Target, a DUF1488 domain-containing protein from Chitinolyticbacter meiyuanensis: MNAPIRFALGCSFDFDRNGVAFYATHNGEEILCLVSEEALQEHFGADGGAQAFIDAFEFHRIEIERVAEKRIRNGDQEPIMLVSRDF

Starting nanobody (VHH): QVQLQESGGGLVQAGGSLRLSCAASGQTSSLKLMGWFRQAPGKEREFVALIVLSSGRTYYADSVQGRFTISRDNAETTVYLQMNSLKPEDTAVYYCAAYESKLLSSDDDFEYWGQGTQVTVSS

Folding the sequences together gives this model.
């Protein structure tokens, strides 16, 4: 189904999963996505604190969400985990 | 309710060391994160260091990496900030902060704050 994918505005740093968590909605269902701290450091300039990872995600969110969208449409299992190689 | 009390601030010459302590009291079993922030005159409060209480994992601002070490006492909810190789630019009021979730939202600040302890590094 080609229903739209929409991303919630909020995000959080997840200290259990070590990355920035964000949510998409597709087919009326909420999908957990996470971009790893490693990916944020290597590709998006994050520099060591949890707020820095959140800031890097927010500054680059369009690109990160586009990659997440591709993974969601591919039918990948939740949570959608974006690591350095995805960029 | 959680109360935080900092100690260990003072005057030190550049290149010197100080150790800050932050004792948490009250309903401390709910705390997940503790950390240190600082604010110099005329500047915004900035992140210094953070420890995840369950795992012991630590995070540092770039400006203090390799010079400062955050740690905790396993027997009590007390965190420490060991500050080595101090520079005049480290001069600030240092605040202890604590948070009850392992998810730090982009819209949230830490929930509990101490009163601050002054650190002054002379040239």
């Amino acid at each position: 189904m080609n229903a739209p994918i929409r991303f919630a505005l909020g995000c959080s740093f997840d200290f259990d999963r070590n990355g920035v968590a964000f949510y998409a909605t597709h087919n009326g269902e909420e999908i957990l996505c996470l971009v790893s701290e490693e990916a944020l450091q290597e590709h998006f300039g994050a520099d060591g604190g949890a707020q820095a990872f959140i800031d890097a995600f927010e500054f680059h969110r369009i690109e990160i969400e586009r990659v997440a969208e591709k993974r969601i449409r591919n039918g990948d299992q939740e949570p959608i985990m974006l690591v350095s190689r995805d960029f | 309710q959680v109360q935080l009390q900092e100690s260990g601030g003072g005057l030190v010459q550049a290149g010197g060391s100080l150790r800050l302590s932050c004792a948490a009291s009250g309903q401390t079993s709910s705390l997940k994160l503790m950390g240190w922030f600082r604010q110099a005159p005329g500047k915004e409060r900035e992140f210094v260091a953070l420890i995840v209480l369950s795992s012991g994992r630590t995070y540092y601002a770039d400006s203090v990496q390799g010079r400062f070490t955050i740690s905790r006492d396993n027997a009590e909810t007390t965190v420490y900030l060991q500050m080595n190789s101090l520079k005049p630019e480290d001069t600030a009021v240092y605040y202890c902060a604590a948070y009850e979730s392992k998810l730090l939202s982009s819209d949230d600040d830490f929930e509990y704050w101490g009163q601050g302890t002054q650190v002054t590094v002379s040239s």

Residues are numbered sequentially along each chain, without an antibody numbering scheme. The site on the target centres on the strand and loop residues from Cys11 to Asn18, including the aromatic Phe13 and Phe15 and the acidic Asp14 and Asp16. It extends to helical Glu37 and to the loop and helix running from Asp47 to Ile54. The nanobody lays CDR3 along the first stretch through backbone hydrogen bonds, while CDR1 and CDR2 gather around Phe15. All structures here are models, and every effect on binding is a computed estimate that awaits experimental testing. Each mutant is compared with the template, the best design up to that point.

The CDR3 substitution L103V scores about level with the starting template, which is kept. Leucine and valine both rest against the target's Asp14, so this contact appears to tolerate a shorter aliphatic side chain.

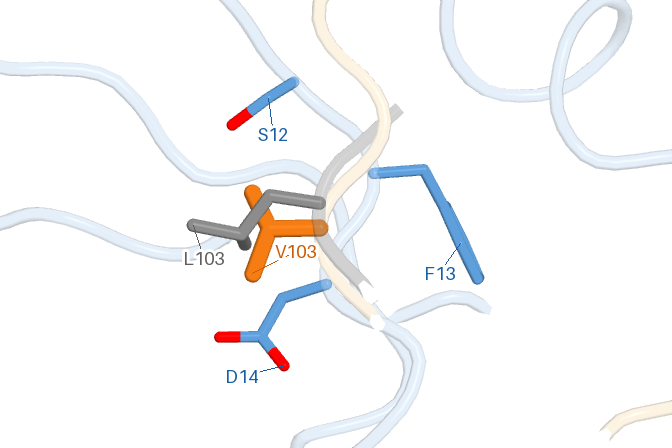
L103V beside target Ser12, Phe13 and Asp14, with the old side chain in gray, the new one in orange and the target's residues in blue. The close-ups each come from a single predicted structure, whose polar contacts are dashed; the text counts only contacts that most of the models share.

S106I, further along CDR3, scores below the template. The serine hydrogen-bonds to the backbone of target Cys11 and to Glu58, and also pairs with Cys11 through its own backbone. Isoleucine adds branched bulk and lacks a hydroxyl, but the mutant cannot be placed reliably on the target, so its contacts are unknown.

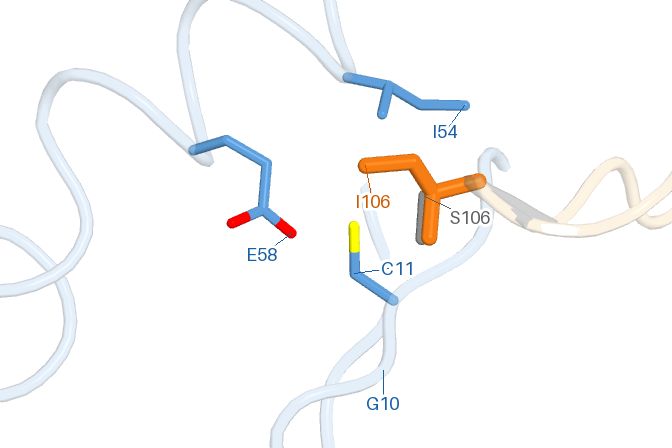
S106I with target Gly10, Cys11, Ile54 and Glu58.

With L104H, the design scores far below the template. Leu104 of CDR3 pairs backbone to backbone with target Phe13, and the histidine mutant has no dependable docked position. Histidine could form the same backbone bond, which suggests that the nonpolar side chain itself matters.

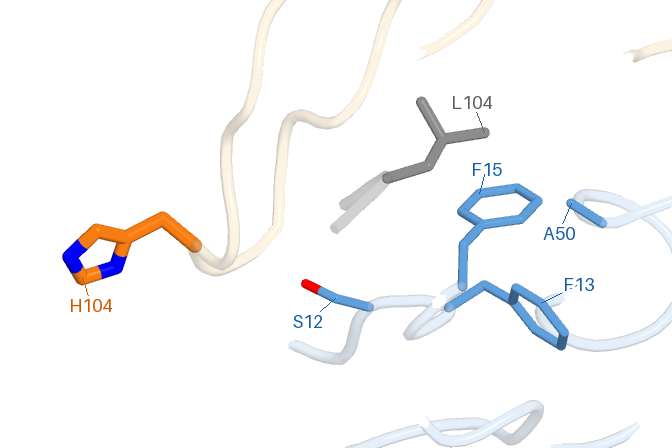
L104H laid onto the template's pose, with target Ser12, Phe13, Phe15 and Ala50.

The K102L mutant scores above the template and replaces it. In CDR3, Lys102 forms a salt bridge with target Asp16 and a backbone hydrogen bond with Phe15. Leucine gives up the salt bridge, retains the backbone bond and leans on Phe15. In addition, the nanobody's Leu104 now meets Phe15 and its Ser106 meets target Ile54. Nonpolar packing around the aromatic ring seems to be worth more here than the charge pair.

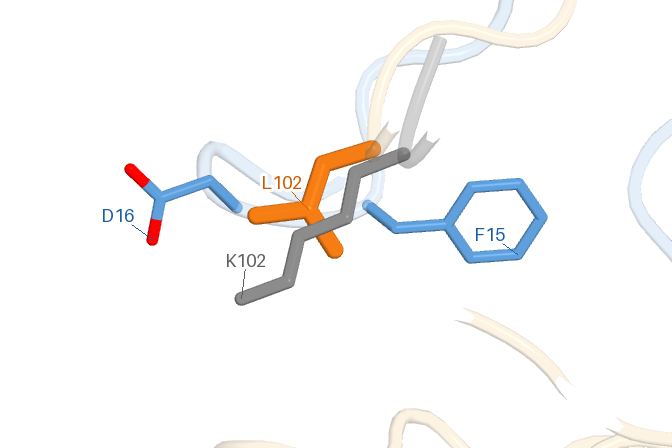
K102L with target Phe15 and Asp16.

In CDR2, R57S scores below this new template. Arg57 lies against target Asn18, hydrogen-bonds to it and forms a salt bridge with Glu37. Serine makes no lasting contact with the target, presumably because it has neither the reach nor the charge.

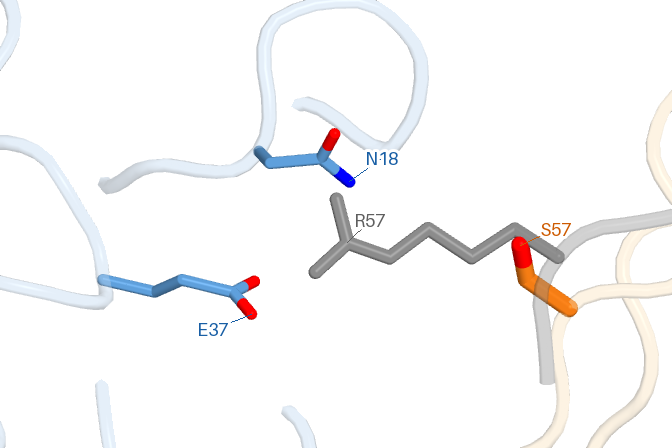
R57S with target Asn18 and Glu37.

S106T yields a mutant that scores below the template. Threonine still touches target Ile54, but it loses the serine's hydrogen bonds and packing with Cys11. Since the hydroxyl is still present, the added methyl branch is the likely obstacle.

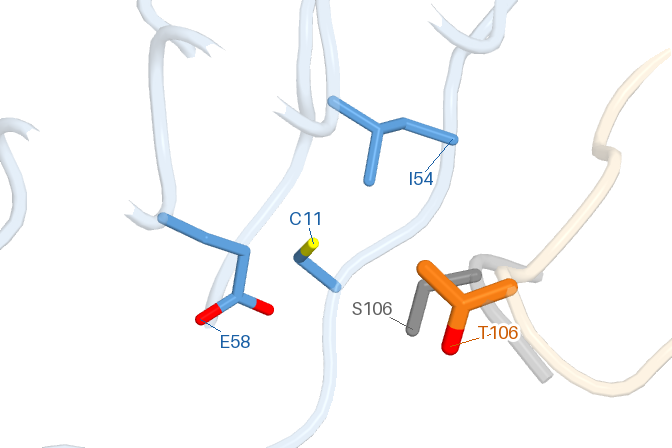
S106T with target Cys11, Ile54 and Glu58.

The CDR2 mutant Y59L scores below the template. Tyr59 sets its ring against target Phe13 and Phe15 while hydrogen-bonding to Asn18 and Glu37. Leucine does neither and contacts only Gly49, so hydrophobicity alone appears insufficient at a position that joins aromatic and polar parts of the site.

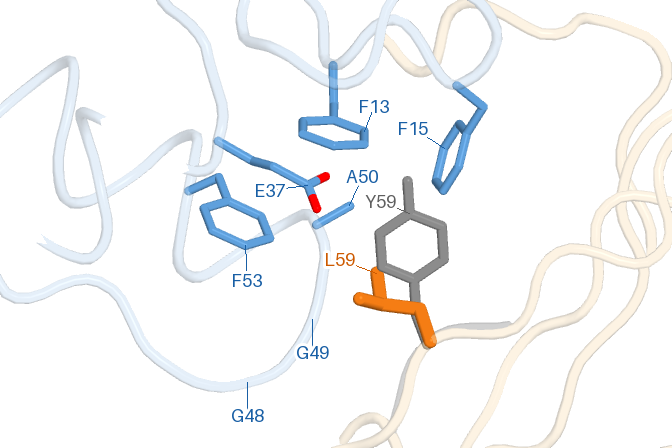
Y59L with target Phe13, Phe15, Glu37, Gly49 and Phe53.

L104E scores far below the template, in which Leu104 both pairs with target Phe13 and rests on Phe15. The model finds no trustworthy arrangement for the mutant complex. A plausible cause is the cost of placing a carboxylate against an aromatic surface on an already acidic site.

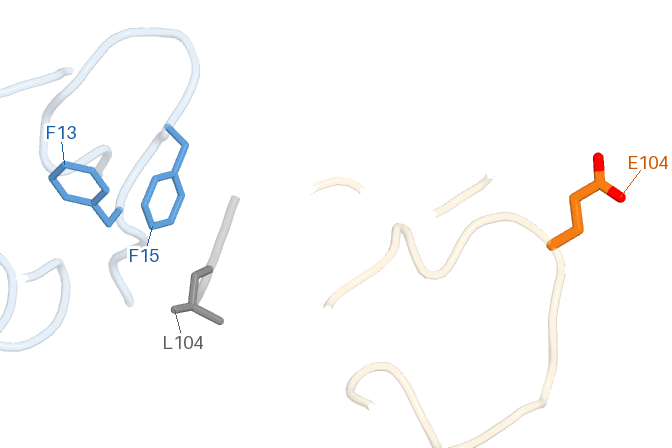
L104E laid onto the template's pose, with target Phe13 and Phe15.

Removing a side chain with L102G gives a design that scores below the template. Glycine keeps the backbone bond to target Phe15 but loses the leucine's packing there. Further along CDR3, Ser105 gains contact with target Ser12, while Ser106 loses its hydrogen bonds to Cys11 and its contact with Ile54. The leucine may therefore help to seat the whole loop.

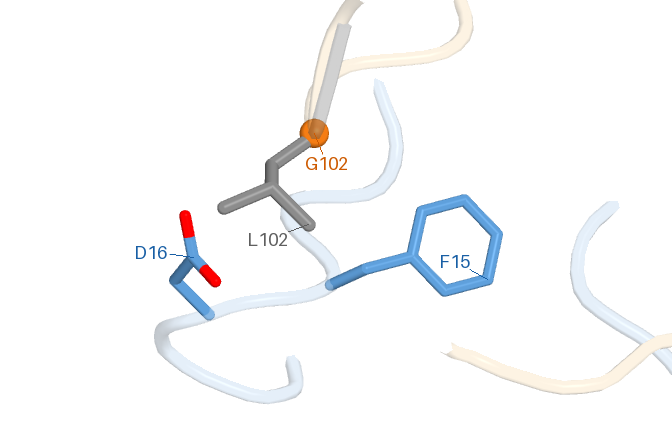
L102G with target Phe15 and Asp16.

The L104S mutant scores far below the template. Its backbone bond to target Phe13 survives, but the packing on Phe15 disappears, as do the hydrogen bonds from the nanobody's Arg57 to Asn18 and from its Ser106 to Cys11. Histidine, glutamate and serine differ in size and charge, yet all incur a large penalty, which points to Leu104 as a hydrophobic anchor.

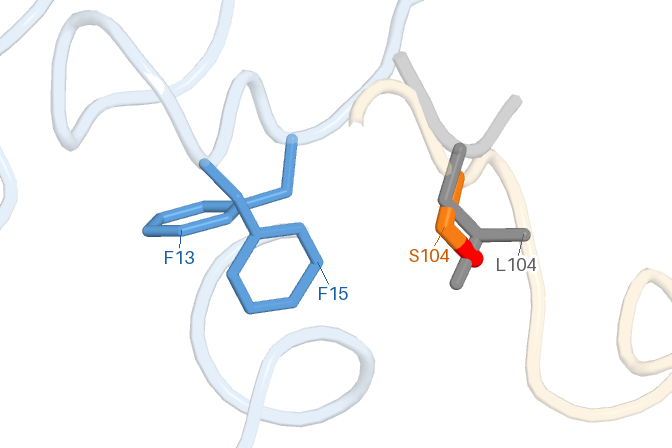
L104S with target Phe13 and Phe15.

Y59H scores below the template. Histidine preserves the ring contacts with target Phe13 and Phe15 but not the hydrogen bonds to Asn18 and Glu37. Taken with the leucine mutant, this suggests that the position needs tyrosine's far-reaching hydroxyl in addition to a ring.

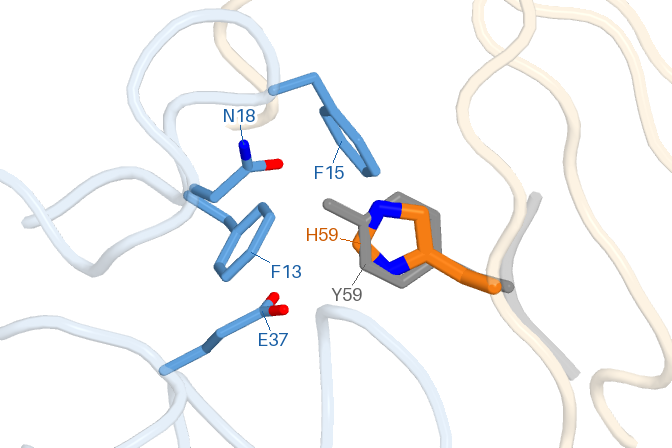
Y59H with target Phe13, Phe15, Asn18 and Glu37.

In CDR1, L33M produces a design that scores below the template. Both leucine and methionine lie against target Phe15, so the contacts do not explain the difference.

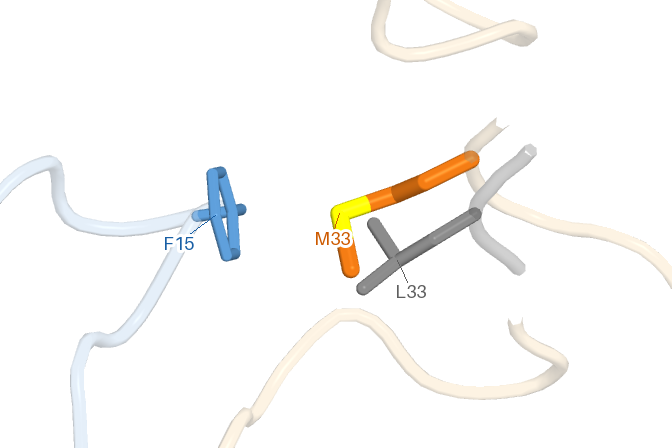
L33M with target Phe15.

R57K scores above the template and is carried forward alongside K102L. Lysine maintains the hydrogen bond to target Asn18 and the salt bridge with Glu37, losing only the arginine's packing against Asn18. Comparison with serine suggests that a long, positive side chain is the requirement, although the contacts leave the advantage of lysine over arginine unexplained.

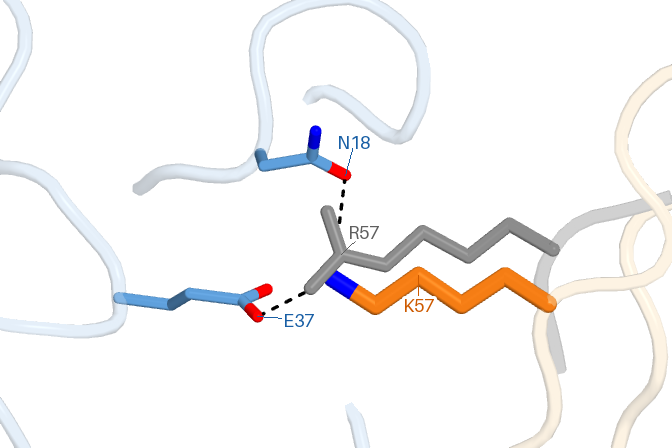
R57K with target Asn18 and Glu37.

L33V scores roughly the same as the updated template, so leucine stays. Valine retains the contact with target Phe15. Compact, branched side chains may suit this spot better than the longer, more flexible methionine.

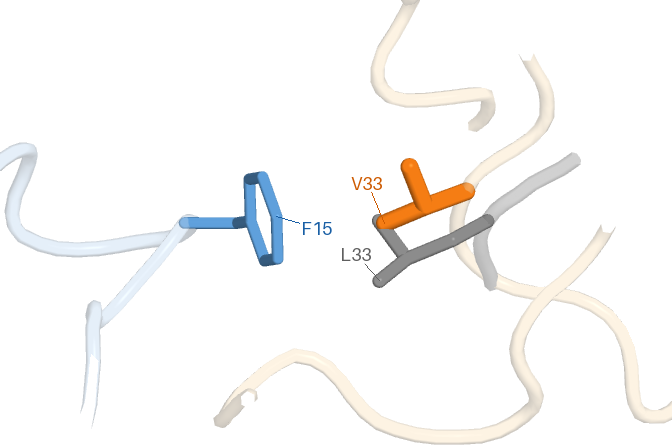
L33V with target Phe15.

The L102R mutant scores below the template. Arginine keeps the backbone bond to target Phe15 and forms salt bridges with Asp14 and Asp16, but it abandons the packing on Phe15 and approaches the like-charged Arg17. As with glycine, the nanobody's Ser105 gains contact with Ser12 and its Ser106 loses the hydrogen bonds to Cys11. Leucine is the only residue tried here that packs against Phe15, which may be why it leads the others.

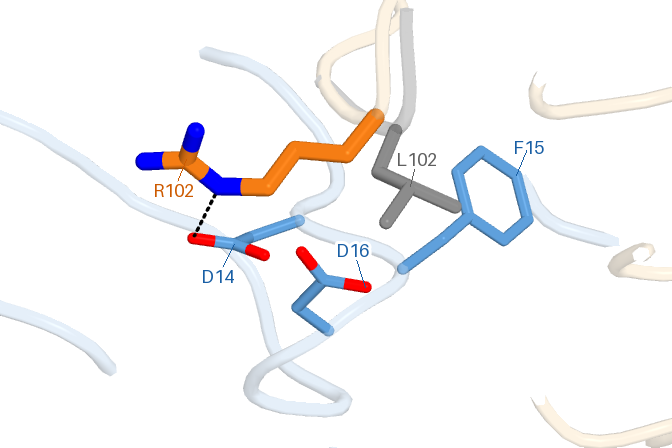
L102R with target Asp14, Phe15 and Asp16.

S106I, now made in the template carrying K102L/R57K, again scores below its parent. This time the complex can be modelled. Isoleucine keeps the backbone pairing with target Cys11 and touches Cys11, Ile54 and Glu58, while the nanobody's Ser105 gains a hydrogen bond to Ser12. The serine's side-chain bond to Cys11 is lost, and the wider packing brings no net benefit. As with threonine, a branched side chain may fit this spot poorly.

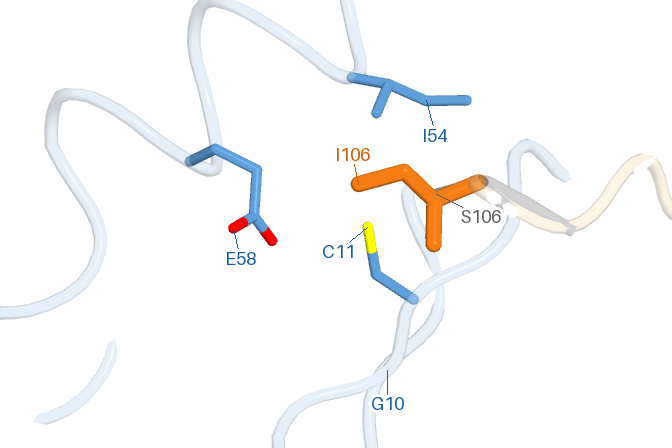
S106I with target Gly10, Cys11, Ile54 and Glu58.

S106G scores above the template and is adopted. Glycine gives up the hydrogen bonds to target Cys11 and only grazes Gln51 and Ile54. Its CDR3 neighbours make new ones, Ser105 with Ser12 and Asp107 with Gln51 through a backbone group. The Ser12 bond also appears with isoleucine, so it is unlikely to explain the gain alone. The order of glycine, then serine, then the branched residues suggests that a small, flexible residue lets the loop settle against the target.

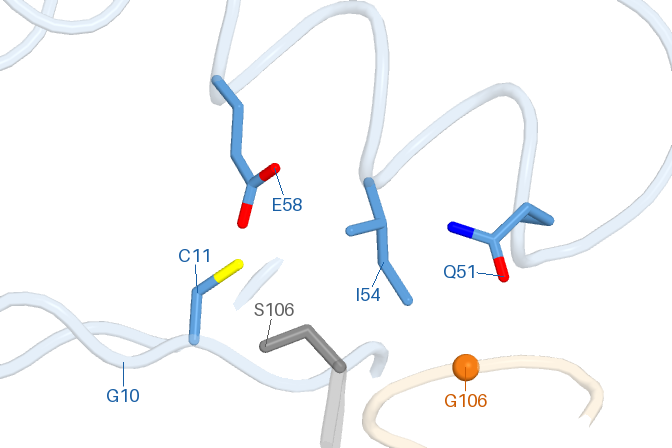
S106G with target Gly10, Cys11, Gln51, Ile54 and Glu58.

The best design overall combines R57K/K102L/S106G. It scores far above the starting nanobody, and its interface is predicted with confidence.

Final sequence: QVQLQESGGGLVQAGGSLRLSCAASGQTSSLKLMGWFRQAPGKEREFVALIVLSSGKTYYADSVQGRFTISRDNAETTVYLQMNSLKPEDTAVYYCAAYESLLLSGDDDFEYWGQGTQVTVSS

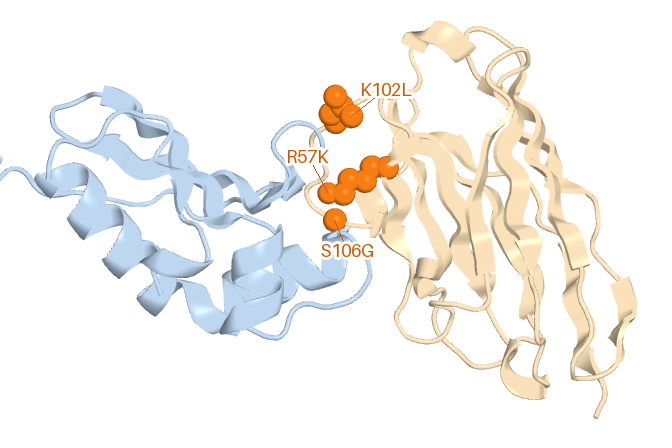
The final complex, with the target in pale blue, the nanobody in pale orange and the side chains that differ from the start as orange spheres.

The predictions favor a binder that pairs its CDR3 backbone with target Phe13 and Phe15 and surrounds Phe15 with nonpolar side chains. In the nanobody, Leu104 is the most sensitive position tested, and leucine is also preferred at 102. Position 33 accepts leucine or valine, as does 103 beside target Asp14. Leu50 and Val52 complete the packing on Phe15 but are untested. In CDR2, the models favor tyrosine at 59, spanning the target's aromatic residues and Glu37, and a long cation at 57, preferably lysine, to engage Glu37 and Asn18. Glycine is favored at 106, with Ser105 bonding to target Cys11 and Ser12 and Asp107 to Gln51. The predictions disfavor polar or charged residues at 104, shorter replacements for Tyr59, a short neutral residue at 57, methionine at 33 and branched bulk at 106. At 102 they disfavor both glycine and the exchange of Phe15 packing for salt bridges, however acidic the neighbouring target surface is.